Student: How does the starting design sit on its target, a C-X-C motif chemokine from Neobatrachia frogs? Both chains are numbered sequentially, without an antibody scheme.

Target: MMFFKAACATLTLFLLFTTAAEAMSLLRSATELRCQCVKLETKQISTKIMANIEVIPSGPHCKNVEVIITLKDGNKVCVDPSASWVERIIKLILERQQNEAEAV

Starting nanobody: QVQLVESGGGSVQAGGSLRLSCAASGSTSSISLMAWFRQAPGKGREGVAVILLSTYYTDAVKGRFTISQDNAKNTLYLQMNSLKPEDTAMYYCAASSGRIYIPIGGGGFDMDYWGQGTQVTVSS

Computed backbone of the complex, before any changes:
């Protein structure tokens, strides 16, 4: 009985060590997987339902620039940054002026 | 800390060309985005061109201006051709670090660092 309980405890410790090693490997893989987008939405999204755009520049672990749109309902969608409708939105934002001779 | 220094501004007649340069120094490894903005007298500051995934230009300058970058030298360029009097403005280099966040209802790109500007004057 004592040997059986000791064997179960030893096996449990080995399983905990193996799962910890796999968890560290997954954490390392997650930190090396810098790309956040797995799939791209191909359909044009109306600006009326968008809340914000995030642009994540390319870096050492992800060669792609990523564009993530947060919708007004809180959902996030990855889009193709080279799509013409994405380009049009970026250009509109770039053209904005702060016409702020106002308010004071 | 990042410092941006523009050069290459000046006076030119309509139809002429100028090449602006922006040298970045300091903690430049954190820079993720560089762009050109301009501010004409009595107007708000507006975007001109940005390098992101590709080059983006406002309609006012598309086809006449070319933005480019030399990452080895941490230098941003703006080649300005076929200049018009309405291109007269103070031109600013700007940079941001990390992730860029753009609210749809907001006022445009929110850049972390700005140069002091270089004046471009185009006479008719």
């Amino acid at each position: 009985m004592m040997f059986f309980k000791a064997a179960c405890a030893t096996l449990t410790l080995f399983l905990l060590f193996t799962t910890a090693a796999e968890a560290m490997s997954l954490l390392r893989s997650a930190t090396e997987l810098r790309c956040q987008c797995v799939k791209l939405e191909t359909k044009q999204i109306s600006t009326k339902i968008m809340a914000n755009i995030e642009v994540i520049p390319s870096g050492p672990h992800c060669k792609n620039v990523e564009v993530i749109i947060t919708l007004k309902d809180g959902n996030k969608v990855c889009v193709d940054p080279s799509a013409s409708w994405v380009e049009r939105i970026i250009k509109l934002i770039l053209e904005r002026q702060q016409n702020e001779a106002e308010a004071v | 800390q990042v410092q941006l220094v523009e050069s290459g501004g000046g006076s030119v007649q309509a139809g002429g060309s100028l090449r602006l340069s922006c040298a970045a120094s300091g903690s430049t490894s954190s820079i993720s985005l560089m762009a050109w903005f301009r501010q004409a007298p009595g107007k708000g500051r507006e975007g001109v061109a940005v390098i992101l995934l590709s080059t983006y230009y406002t309609d006012a300058v598309k086809g006449r201006f070319t933005i480019s970058q030399d990452n080895a030298k941490n230098t941003l360029y703006l080649q300005m051709n076929s200049l018009k009097p309405e291109d007269t403005a103070m031109y600013y280099c700007a940079a941001s670090s990390g992730r860029i966040y753009i609210p749809i209802g907001g006022g445009g790109f929110d850049m972390d660092y700005w140069g002091q500007g270089t004046q471009v004057t185009v006479s008719s």

Tutor: The binder's CDR3 runs along a target strand, making backbone hydrogen bonds to Ala51, Ile53 and Val55. CDR2 and the framework meet the target helix around Ile90 and Leu94. Salt bridges join binder Arg99 to target Glu54 and binder Asp59 to target Lys91. Every structure and outcome here comes from a prediction model, with nothing measured in a lab.

Student: Binder Leu52, in CDR2, rests against target Val55. Does p.Leu52Ile affect binding?

Tutor: It seems to: predicted binding weakens. Isoleucine only grazes target Val55 and Val65. Branching nearer the backbone probably spoils the fit.

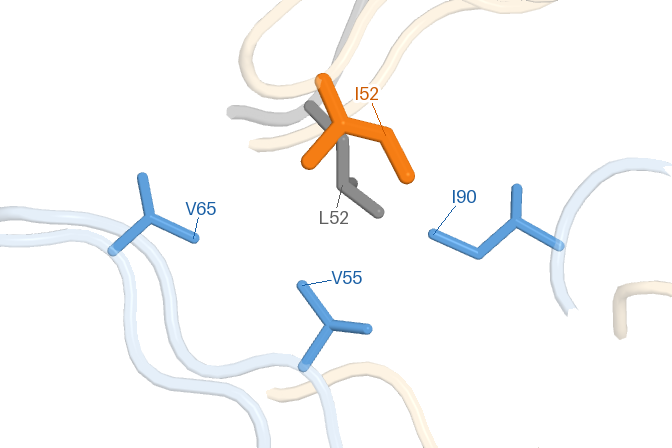
The p.Leu52Ile site beside target Val55, Val65 and Ile90, with the old side chain gray, the new one orange and target residues blue. Dashes in these pictures mark polar contacts in a single prediction; the description keeps to bonds found in a majority of the models.

Student: Binder Ile102, in CDR3, bonds to target Ile53 through the backbone and touches Ile93. Up, down or flat after p.Ile102Leu?

Tutor: Flat in the prediction, so the baseline, our best design so far, stays. Leucine keeps the bond and meets target Ile53 and Leu94 as the pose shifts. Contacts gained and lost elsewhere may cancel out.

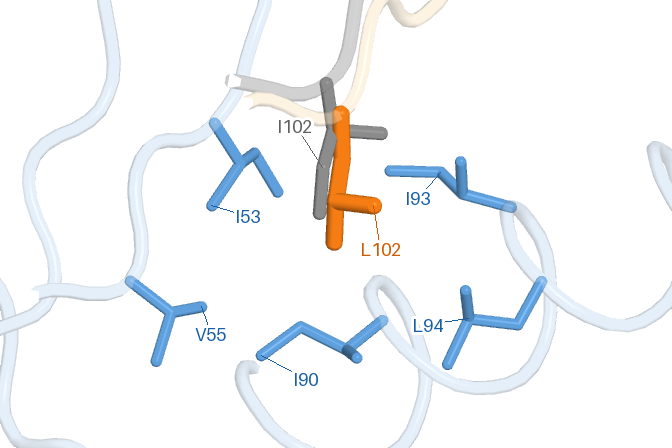
The p.Ile102Leu site with target Ile53, Val55, Ile90, Ile93 and Leu94.

Student: Binder Ile100 pairs its backbone with target Val55. How does p.Ile100Thr compare with the baseline?

Tutor: It probably underperforms. The hydrogen bond survives, so the contacts don't explain the drop.

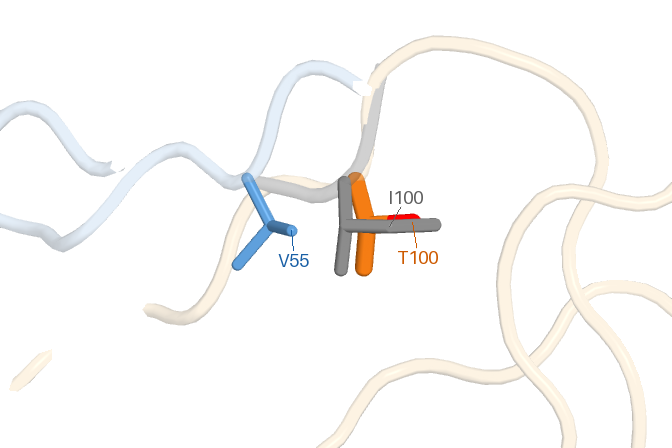
The p.Ile100Thr site beside target Val55.

Student: Binder Val50, in CDR2, touches target Leu94. Is p.Val50Leu a help, a hindrance or neither?

Tutor: A predicted help, and it joins the baseline. The partner is still target Leu94, but the longer side chain may fill the space beside that hydrophobic helix residue more snugly.

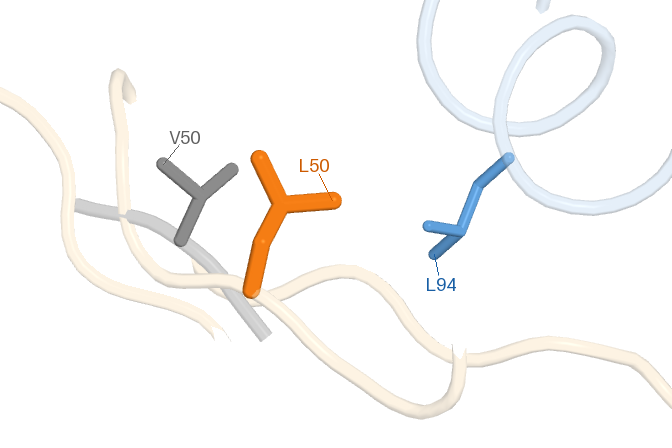
The p.Val50Leu site beside target Leu94.

Student: Binder Ser32, in CDR1, lies against target Pro57. Does p.Ser32Val make a difference?

Tutor: Apparently: modelled binding weakens. Valine still touches Pro57, and contacts even appear elsewhere, with target Arg96 and Gln97. This spot may prefer something small or polar, though the contacts don't show why.

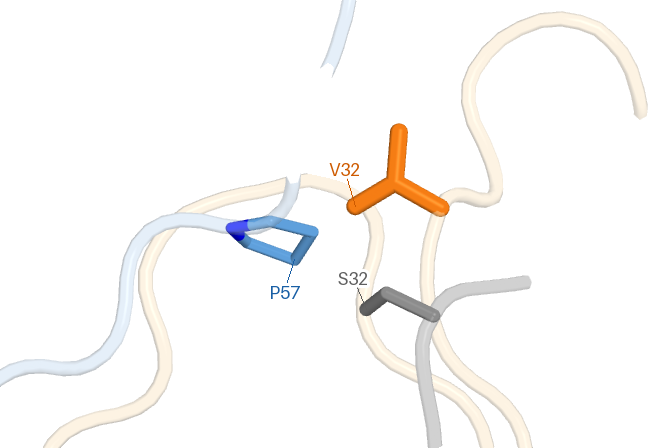
The p.Ser32Val site beside target Pro57.

Student: Binder Ile100 has its backbone bond to target Val55, and binder Tyr101 touches target Asn52. Which way does binding go with p.Ile100Leu plus p.Tyr101Thr?

Tutor: Down, by the prediction. Both contacts persist, but binder Ile102 loses its packing against target Ile53. This step alone can't separate the two mutations.

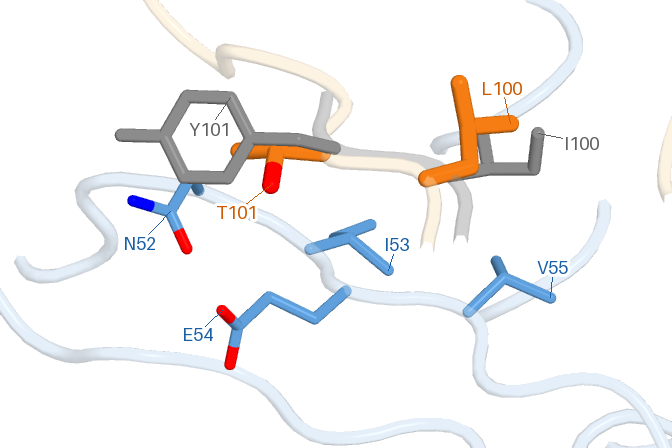
The p.Ile100Leu and p.Tyr101Thr sites along target Asn52, Ile53, Glu54 and Val55.

Student: In CDR2, binder Tyr56 leans on target Glu87 and Ile90, while binder Tyr57 brushes target Lys91, Leu94 and Glu95. How does p.Tyr56Phe with p.Tyr57Gly compare?

Tutor: It probably falls short of the baseline. Neither new residue holds a steady contact, the pose shifts, and binder Leu50 and Thr58 leave target Leu94. Losing a hydroxyl, loosening the backbone with glycine, or both could be responsible.

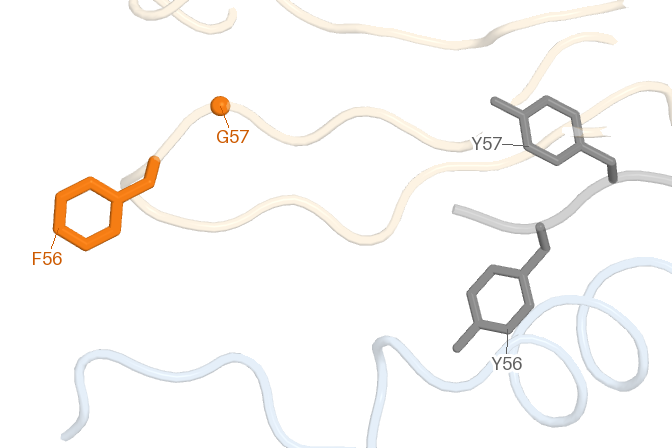
The p.Tyr56Phe and p.Tyr57Gly sites, with the old binder laid onto the new pose and no target residue near enough to draw.

Student: What's the verdict on p.Tyr101Thr alone, where the binder's tyrosine touches target Asn52?

Tutor: Neither help nor hindrance in the model, so Tyr101 stays. Threonine touches target Asn52 and Glu54, suggesting the ring is dispensable here. Binder Ile102 again loses its packing against target Ile53, so that loss hardly explains the earlier pair's drop. Suspicion falls on p.Ile100Leu, alone or in combination. Since Thr100 also fared worse, isoleucine's hydrophobic, beta-branched side chain may steady the binder's strand.

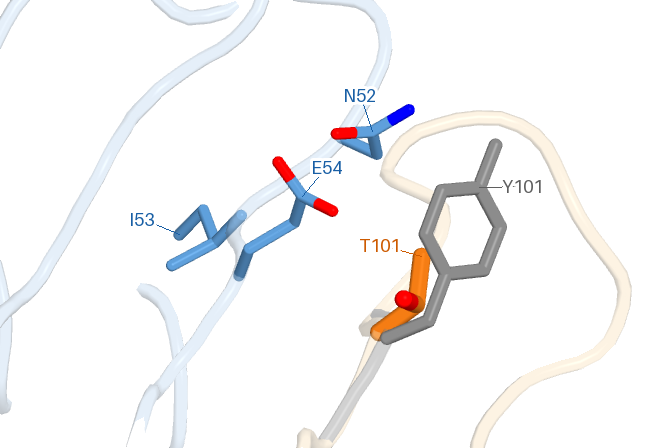
The p.Tyr101Thr site with target Asn52, Ile53 and Glu54.

Student: Binder Ile104 nestles against target Met50, Ala51, Asn52 and Ile53, with backbone bonds to Ala51 and Arg96. Does p.Ile104Tyr affect binding?

Tutor: It seems to: computed binding weakens. Tyrosine keeps those bonds and touches target Thr47 and Met50, but gives up the packing along Ala51 to Ile53. The ring is probably too bulky for that niche.

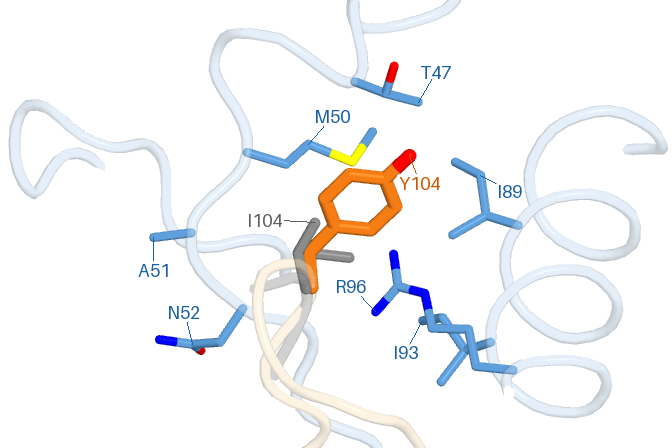
The p.Ile104Tyr site among target Thr47, Met50, Ala51, Asn52, Ile89, Ile93 and Arg96.

Student: Binder Ser30, in CDR1, has no steady target contact, and binder Gly105, in CDR3, skims target Ala51 and Arg96. Up, down or flat for p.Ser30Gly plus p.Gly105Thr?

Tutor: Up in the prediction, and both enter the baseline. Their own contacts hardly change, but binder Tyr56 now meets target Lys91, and binder Phe109 meets target Gln97. The loops may settle more favorably, though neither mutation can be credited alone.

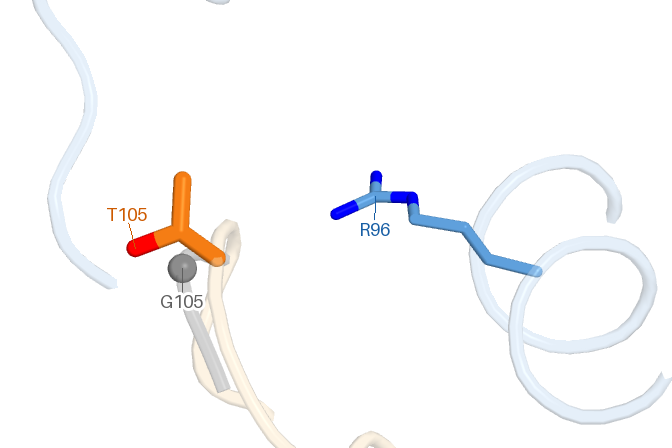
The p.Gly105Thr site beside target Arg96.

Student: In this baseline, binder Ile102 touches target Ile53 and Ile93 and keeps its backbone bond. How does p.Ile102Leu compare here?

Tutor: It probably underperforms. Leucine holds on to target Ile53 but loses Ile93, and binder Asp59 loses its packing against target Glu95. The same swap was neutral earlier, when leucine picked up target Leu94, so its cost seems to depend on the surroundings.

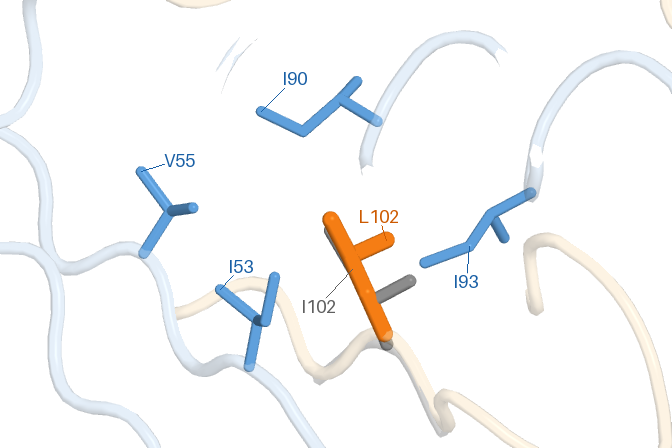
The p.Ile102Leu site with target Ile53, Val55, Ile90 and Ile93.

Student: Binder Tyr101 touches target Asn52 and Glu54. Binder Phe109 covers target Ile93, Leu94 and Gln97, with a backbone bond to Gln97. Do p.Tyr101Leu and p.Phe109His together help or hinder?

Tutor: They are a large predicted hindrance. Leu101 keeps its partners, but His109 trades that packing for a hydrogen bond to target Arg96's backbone. Binder Leu53 and Tyr56 also lose contacts. A polar ring plausibly suits this hydrophobic patch poorly, but the histidine isn't tested alone.

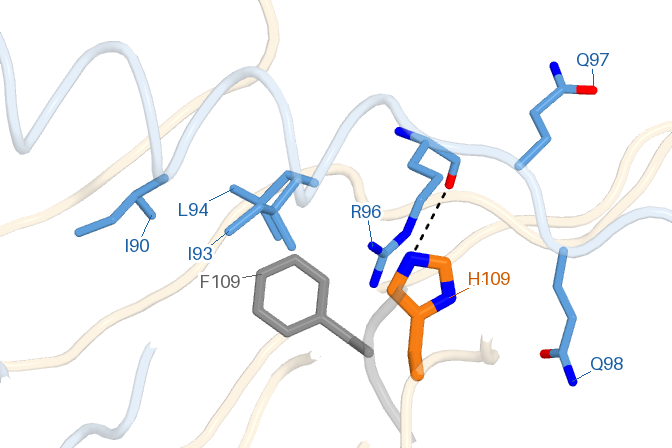
The p.Phe109His site with target Ile90, Ile93, Leu94, Arg96, Gln97 and Gln98.

Student: Binder Thr58, in CDR2, sits against target Leu94 and Glu95. Does p.Thr58Ala matter?

Tutor: It appears to: predicted binding weakens. Alanine retains only Glu95, and nearby CDR2 contacts fall away, although the framework gains hydrogen bonds. Alanine is probably too short to help cover target Leu94.

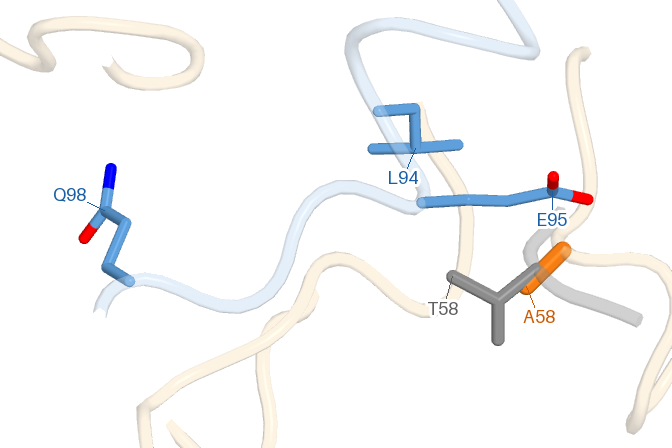
The p.Thr58Ala site with target Leu94, Glu95 and Gln98.

Student: Binder Leu33, in CDR1, makes no lasting target contact. Where does binding go after p.Leu33Met?

Tutor: It stays flat in the model, and Leu33 remains. Methionine makes no steady contact either, which probably explains the indifference.

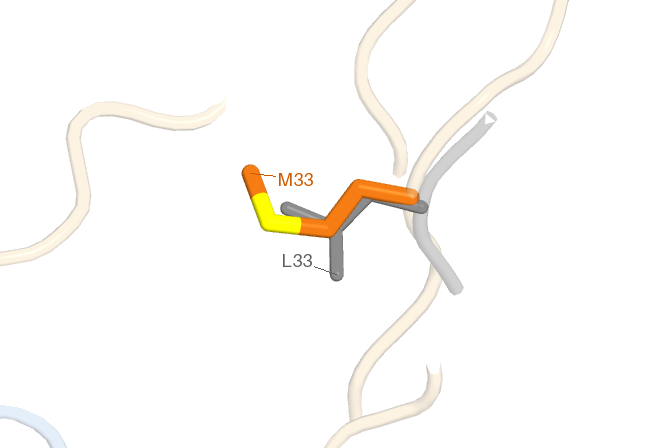
The p.Leu33Met site, with no target residue near enough to draw.

Student: Binder Tyr101 touches target Asn52 and Glu54, and binder Ile102 touches target Ile53 and Ile93. How does p.Tyr101Thr with p.Ile102Leu compare with the baseline?

Tutor: It probably falls far below. Thr101 keeps its partners, and Leu102 keeps the backbone bond and target Ile93 but loses its packing against Ile53. Binder Leu53 leaves target Val67 and Ile90, and binder Tyr56 leaves target Lys91. Leu102 alone already costs something on this baseline, and changing its neighbor may compound that. Mutations that each looked neutral on earlier designs can't be assumed safe together.

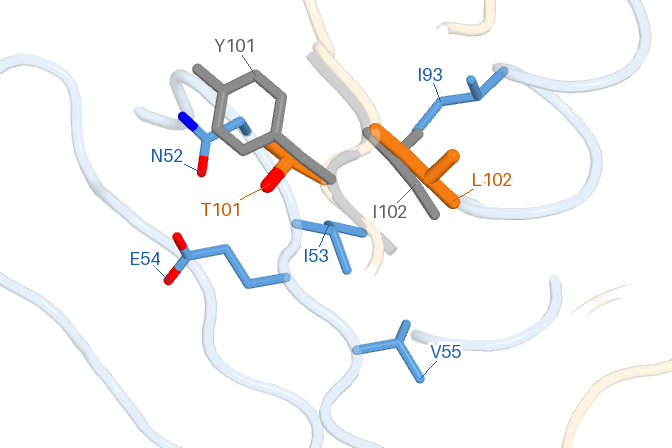
The p.Tyr101Thr and p.Ile102Leu sites with target Asn52, Ile53, Glu54, Val55 and Ile93.

Student: Binder Leu52 rests against target Val55, and binder Pro103 lightly contacts target Ala51, Asn52 and Ile93. What's your verdict on p.Leu52Tyr plus p.Pro103Glu?

Tutor: A large hindrance, as predicted by the model. Tyr52 still meets target Val55, and Glu103 only grazes Ala51 and Asn52. Binder Ser32 loses target Pro57, while binder Leu53 slips from target Val67 and Pro81 to Val65. The ring may crowd its neighbors, or glutamate may unsettle a loop that proline stiffened; this step can't tell which.

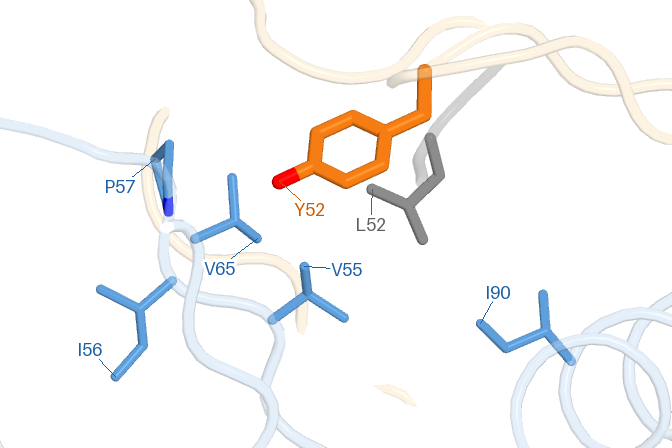
The p.Leu52Tyr site with target Val55, Ile56, Pro57, Val65 and Ile90.

Student: Which design comes out best overall?

Tutor: The one carrying p.Ser30Gly, p.Val50Leu and p.Gly105Thr. It is predicted to bind better than the start, and its modelled interface is confident.

Final nanobody: QVQLVESGGGSVQAGGSLRLSCAASGSTSGISLMAWFRQAPGKGREGVALILLSTYYTDAVKGRFTISQDNAKNTLYLQMNSLKPEDTAMYYCAASSGRIYIPITGGGFDMDYWGQGTQVTVSS

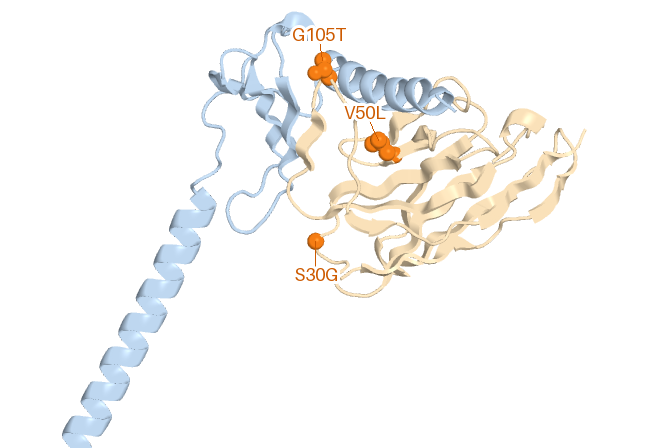
The whole final complex, with the target pale blue, the binder pale orange and side chains that differ from the start as orange spheres.

Student: So what does this target want from a binder?

Tutor: The predictions favor backbone pairing with target Ala51, Ile53 and Val55, supported by isoleucines at binder positions 100, 102 and 104. Binder position 101 seems more forgiving, at least when changed alone.

They also favor covering the target helix's hydrophobic face at Ile90, Ile93 and Leu94. Binder position 50 does better with leucine than valine, and 58 with threonine than alanine. Phe109 and the tyrosines at 56 and 57 look worth keeping, though that evidence comes from paired mutations. Near target Val55 and Pro57, the preferred binder residues are Leu52 and Ser32. Binder Gly30 and Thr105 are favored as a pair. The salt bridges to target Glu54 and Lys91 remain in the final design, but their worth is untested.

The predictions argue against a bulky ring at binder position 104, against giving up hydrophobic packing on the helix even when hydrogen bonds appear in its place, and against treating leucine and isoleucine as interchangeable.